# Designing a nanobody against an archaeal cyclophilin-like domain

The target was a cyclophilin TM1367-like domain-containing protein from a Thermoproteota archaeon, possibly just one domain of it.

Target sequence: MLEGVGEYTIKMRTKSGTIKILLTRHLSPITVERLHKSVPLSGLTIKTKDLLYISVNLEGRLERPLRRLKKGQLAFSPANKSIIIALEDLDIDFPVTPLGEVIEGMEVLTSLGTGEKVVLFN

Starting nanobody (VHH) sequence: EVQLVESGGGLVQPGGSLRLSCTTSTSILISFNVGWYRQAPGKQRELVASITTGGIPTYADSMKGRFTISRDNARNTVFLEMNNLTTEDTAVYYCNARLPGSRTSGVSYWGQGTQVTVSS

Predicted structure:
Amino acid sequence: MLEGVGEYTIKMRTKSGTIKILLTRHLSPITVERLHKSVPLSGLTIKTKDLLYISVNLEGRLERPLRRLKKGQLAFSPANKSIIIALEDLDIDFPVTPLGEVIEGMEVLTSLGTGEKVVLFN
Amino acid sequence: EVQLVESGGGLVQPGGSLRLSCTTSTSILISFNVGWYRQAPGKQRELVASITTGGIPTYADSMKGRFTISRDNARNTVFLEMNNLTTEDTAVYYCNARLPGSRTSGVSYWGQGTQVTVSS
Repeated sequence: MLEGVGEYTIKMRTKSGTIKILLTRHLSPITVERLHKSVPLSGLTIKTKDLLYISVNLEGRLERPLRRLKKGQLAFSPANKSIIIALEDLDIDFPVTPLGEVIEGMEVLTSLGTGEKVVLFN
Repeated sequence: EVQLVESGGGLVQPGGSLRLSCTTSTSILISFNVGWYRQAPGKQRELVASITTGGIPTYADSMKGRFTISRDNARNTVFLEMNNLTTEDTAVYYCNARLPGSRTSGVSYWGQGTQVTVSS
């Protein structure tokens, strides 16, 4: 991915390995840029059946909101103060700001539980 | 695992004040709506106050401006300040953290409770 074309690759370090994430600026320009500029950014996991939440101290608003996510899609939930990664395709009954997708390491996410520290970084 | 811990309860005289605290063993409380509930002996558990992740409070009508809920995300803590206490406020006070959003999320945690006793 070439820098300056609206896509950024970042990583998430976990106890079980590192995940690669593609951020796609045109999905939510303001929020994607804010996230990209905030790394390194620490968070804590909240694991549910269908979603992994990463509780973060990141300011954000709803931007081009979605209510359906595909497996591996990354979004921000202002209401949860969390980055969310979809573990399966699903409809959700709250709106989220789309950010991008996991491009490598989805299997690492299955081993994570709740309360685990992760770091998003370049 | 994640545990909610309440503190700040105790014995106080009528007219007195107490500050209750709710925190977690991990620093995830910033992502949850938090409510304080109370249960007096022989009565149903009732909502006292709640606060959203964005810091917007809601109070039960019966609290009549005597209680203040607040959150300090830097300290991973939610507080309940209780003023002008009466014997009717005697109860075990519980903290509940609930993940906002989907009615299907189901993720919430309760603390063990902290006793508040208002007695002369």

Residues are numbered sequentially along each chain, without an antibody numbering scheme. All structures and effects on binding were computed by a model, and none was measured.

## The site

The site combined strand residues (including L44, I46, Y53, S55, K81, S82 and G115), a helical stretch from P78 to N80, and loops carrying V56, N57, D93 and T114.

In the starting nanobody, CDR1 placed I28 against target L44 and I46, and F32 against I46. Its S31 hydrogen-bonded to target S55, S82 and the backbone of N80. From CDR2, T53 met target A79. In CDR3, L99 rested on target I46 and Y53, P100 hydrogen-bonded to N80, and S102 and R103 to D93.

Each candidate was compared with the reference, the best design up to that point. Mutation positions always refer to the nanobody.

## L to I at position 99

This candidate ranked far worse than the starting design. Leucine had packed against target I46 and Y53, whereas isoleucine left the model without a reliable binding arrangement. The two are equally large and nonpolar, but isoleucine branches nearer the backbone, so shape probably mattered here.

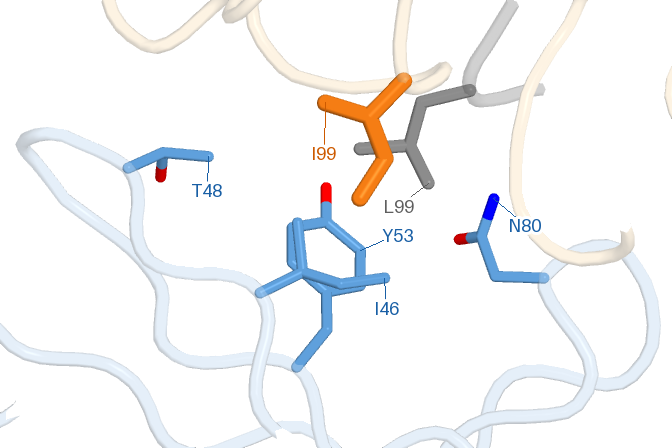
L to I at position 99 beside target I46, T48, Y53 and N80, with the old side chain gray, the new one orange and target residues blue. Here and below, any dashes link polar atoms that lie close in one sampled model; the text goes by what most predictions agree on, which may be fewer bonds.

## S to D at position 102

Predicted binding was essentially unchanged, and the reference stayed. Serine had hydrogen-bonded to target D93, while aspartate only grazed it. Losing those bonds and bringing like charges together cost little, which suggested a peripheral contact.

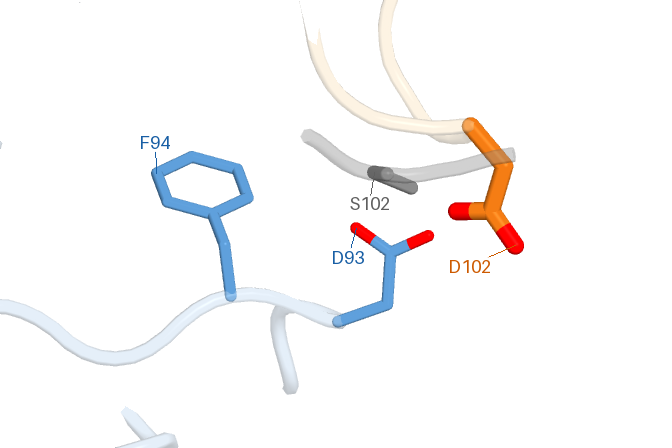
S to D at position 102, with target D93 and F94.

## R to P at position 103

Proline here ranked about level with the reference and was not kept. The backbone hydrogen bond from arginine to target D93 disappeared, as did a bond from nanobody S102 to D93. Meanwhile, nanobody I30 settled against target K81, possibly offsetting the loss.

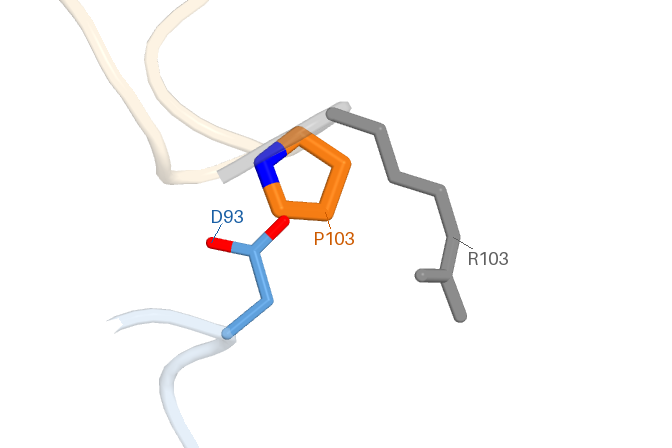
R to P at position 103, near target D93.

## I to M at position 30

This CDR1 mutation was predicted to strengthen binding, and the candidate became the reference. Isoleucine had only brushed target S55, V56, N57 and K81. Methionine packed against S55, V56 and N57, probably because its longer, flexible chain could reach and follow that surface. The gain came even though nanobody S102 lost its hydrogen bonds to target D93.

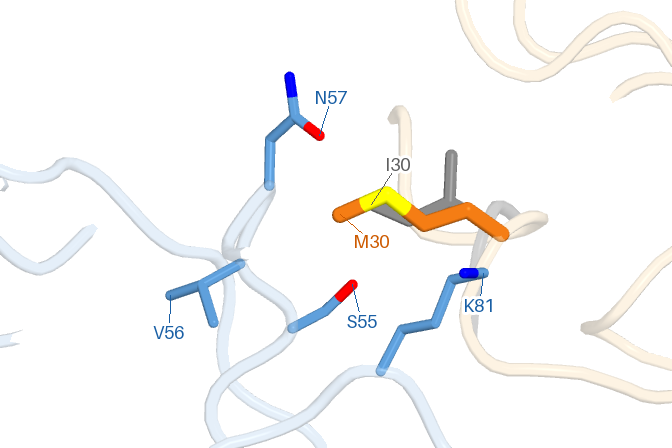
I to M at position 30, with target S55, V56, N57 and K81.

## I to F at position 28, S to N at position 31 and R to K at position 98

By the model, this combination was far less likely to bind, and it was dropped. Nanobody I28 had covered target L44 and I46, S31 had bonded to S55, S82 and N80, and R98 had made no lasting target contact. The mutant had no convincing placement, and the result could not be assigned to any single mutation.

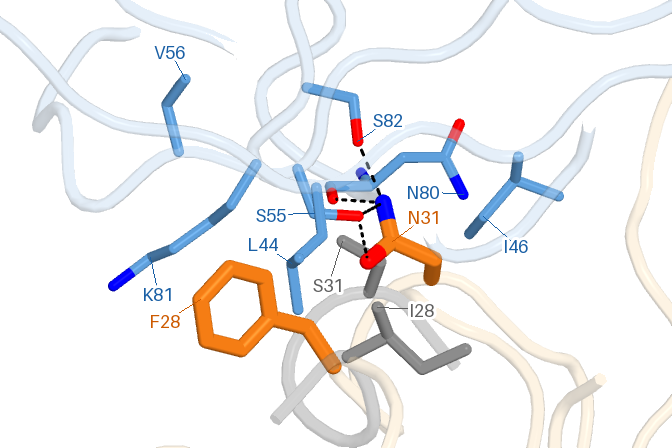
S to N at position 31 and I to F at position 28, with target L44, I46, S55, V56, N80, K81 and S82.

## I to F at position 28

On its own, phenylalanine ranked worse, so the reference stood. The ring kept contact with target L44 but gave up I46, and nanobody P100 lost its packing on target A79. In this background, the bulkier side chain seemed to fit the nonpolar patch less well.

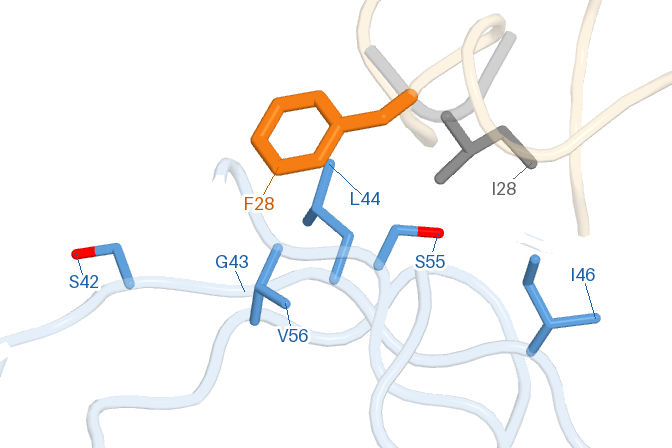
I to F at position 28, with target S42, G43, L44, I46, S55 and V56.

## T to E at position 53

Glutamate was predicted to weaken binding greatly and was discarded. Threonine had both packed on target A79 and hydrogen-bonded to its backbone. With glutamate, the model could not place the nanobody with confidence. A long, charged side chain probably could not reproduce such a close fit against the helix.

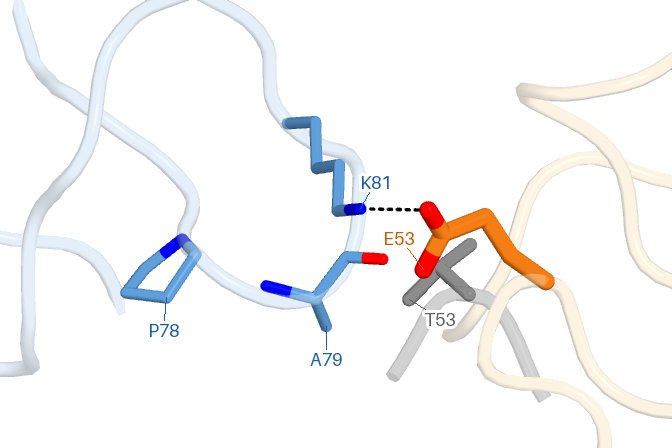
T to E at position 53, with target P78, A79 and K81.

## S to G at position 31

The glycine candidate ranked far below the reference, which remained in place. Serine had linked target S55, S82 and the N80 backbone through hydrogen bonds, and no dependable complex emerged without it. Glycine removes the hydroxyl and loosens the backbone, and either could have undone this polar anchor.

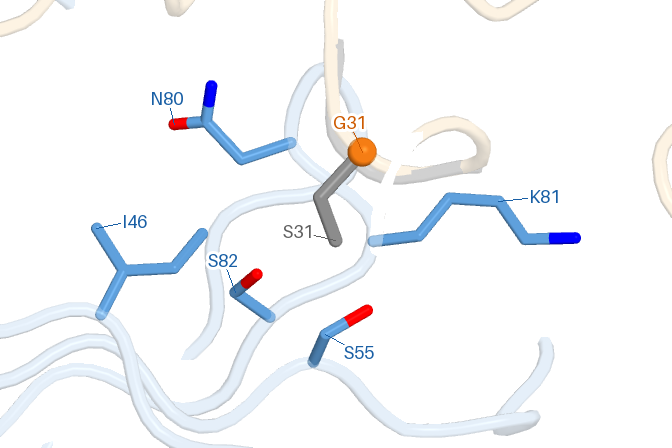
S to G at position 31, with target I46, S55, N80, K81 and S82.

## I to P at position 28

The model judged this candidate much less likely to bind, and it was set aside. Isoleucine had lain across target L44 and I46, but proline gave no trustworthy arrangement. Its short ring may have covered too little of the patch or distorted CDR1.

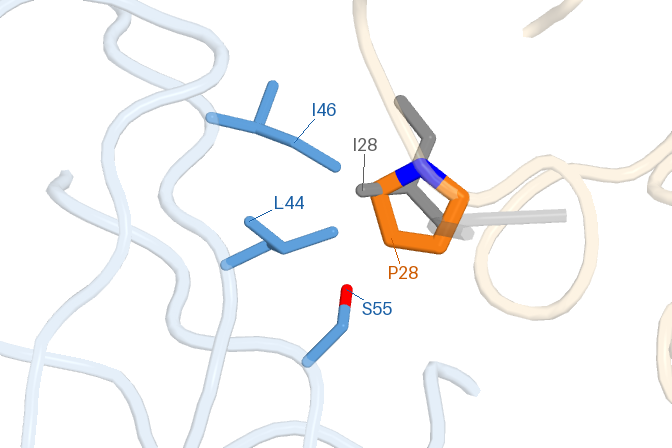
I to P at position 28, with target L44, I46 and S55.

## G to D at position 54

This candidate was predicted to bind more tightly and became the reference, retaining M30. Glycine had made no persistent contact, whereas aspartate formed a salt bridge with target K81. Unlike the glutamate tried next door, this negative charge added an interaction without replacing a side chain already in use.

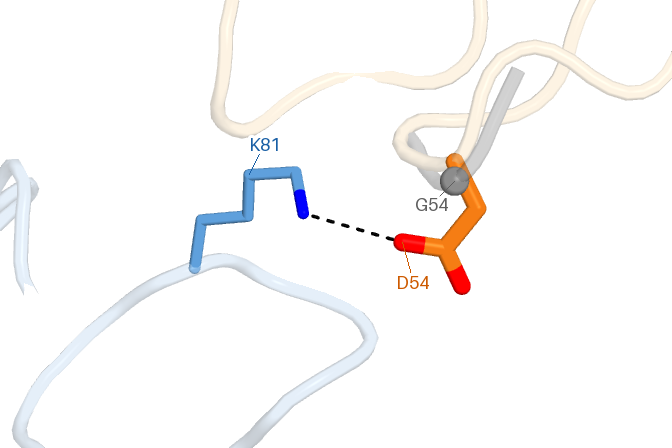
G to D at position 54, beside target K81.

## T to K at position 26, I to F at position 28 and S to N at position 102

Together these mutations ranked better, and all three were carried forward. Lysine kept threonine's packing on target G115 and added a hydrogen bond to its backbone. Phenylalanine covered target L44 and I46, as isoleucine had, and also reached T114. Asparagine made a backbone hydrogen bond to target D93, which serine had also made in the latest reference.

No mutation could be credited individually. Phenylalanine had ranked worse in an earlier background, so its fit may have depended on the surrounding residues.

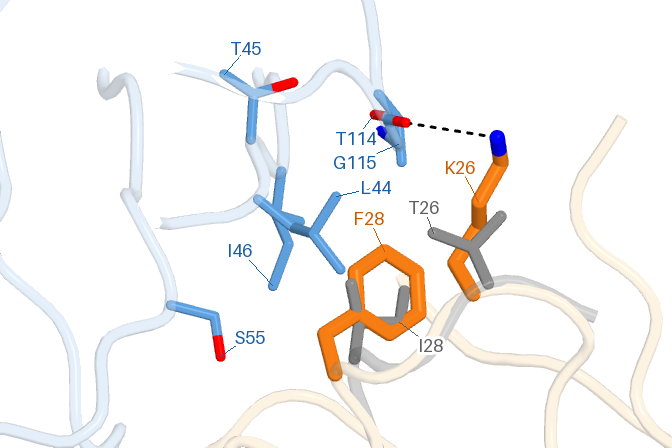
I to F at position 28 and T to K at position 26, with target L44, T45, I46, S55, T114 and G115.

## V to N at position 107

Asparagine at this CDR3 position was predicted to bind more weakly and was not adopted. Valine had lightly touched target I46 and T48, and asparagine did likewise while also skimming K47. These faint contacts did not explain the decline.

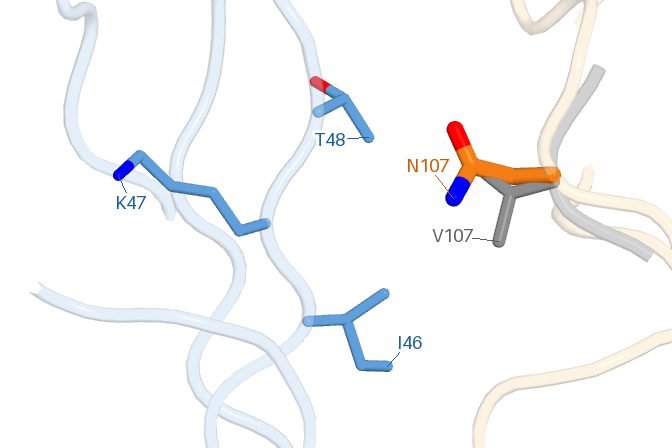
V to N at position 107, with target I46, K47 and T48.

## Y to E at position 109

The ranking fell sharply, leaving the reference unchanged. Tyrosine had only a glancing contact with target T114, and glutamate held none. Nanobody K26 also lost its hydrogen bond to target G115, so the ring may have helped indirectly by supporting the nanobody's loops.

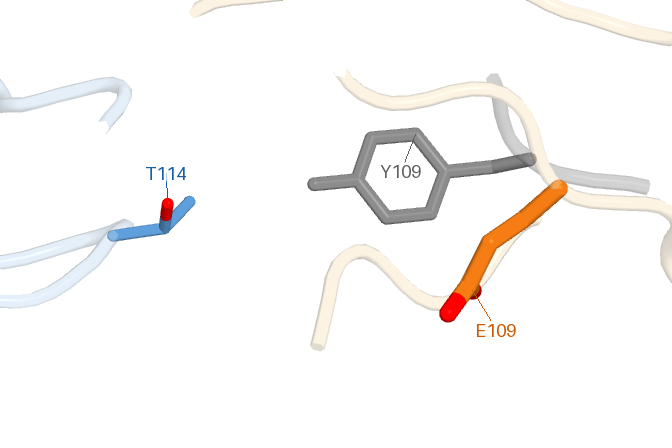
Y to E at position 109, near target T114.

## S to T at position 31

Predicted binding weakened with threonine, so serine stayed. Threonine preserved the hydrogen bonds to target S55, S82 and N80 and added packing on I46 and N80. The contacts alone did not account for the loss, though the extra methyl group may have crowded a snug site.

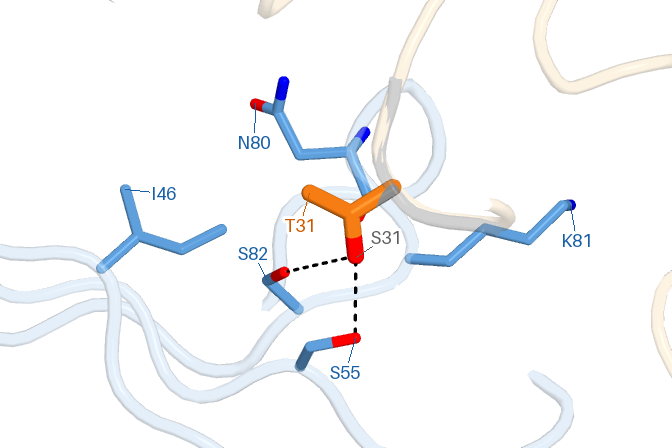
S to T at position 31, with target I46, S55, N80, K81 and S82.

## F to N at position 28

This candidate ranked far worse and was rejected. Phenylalanine had spanned target L44, I46 and T114, while asparagine packed on only L44 and S55. Nanobody K26 lost its hold on target G115, and T53 its packing on A79, although M30 gained contact with K81. A smaller polar side chain probably suited the nonpolar patch poorly and let the interface shift.

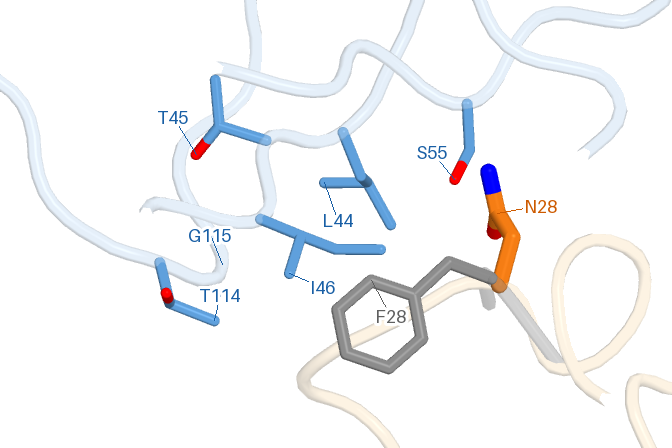
F to N at position 28, with target L44, T45, I46, S55, T114 and G115.

## The final design

The best design carried K26, F28, M30, D54 and N102. It ranked far better than the start, and its interface was predicted with confidence.

Final sequence: EVQLVESGGGLVQPGGSLRLSCTTSKSFLMSFNVGWYRQAPGKQRELVASITTDGIPTYADSMKGRFTISRDNARNTVFLEMNNLTTEDTAVYYCNARLPGNRTSGVSYWGQGTQVTVSS

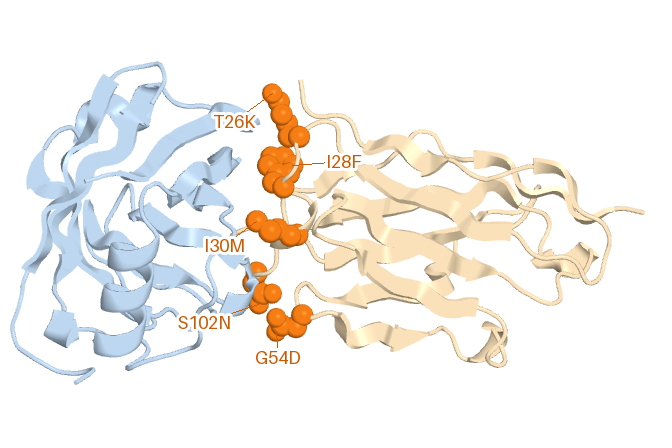
The whole final complex, with the target pale blue, the nanobody pale orange and side chains that differ from the start as orange spheres.

## What this target wants from a binder

The predictions favored nonpolar cover for target L44, I46 and Y53, supplied by nanobody F28, F32 and L99. Position 99 preferred leucine to isoleucine. Position 28 needed a sizeable hydrophobic side chain, with phenylalanine succeeding only in combination with other changes.

They also favored small hydroxyl-bearing residues at the polar anchors: serine at position 31 for target S55, S82 and N80, and threonine at 53 for A79. Methionine at 30 added packing on target V56 and N57, and aspartate at 54 paired with K81. Lysine at 26 reached target G115, though its separate value was untested, and contacts with D93 appeared dispensable.

By the model, the choices to avoid were proline or asparagine at 28, glycine or threonine at 31, and glutamate at 53. Asparagine at 107 and glutamate at 109 were also disfavored, even though the valine and tyrosine they replaced scarcely met the target.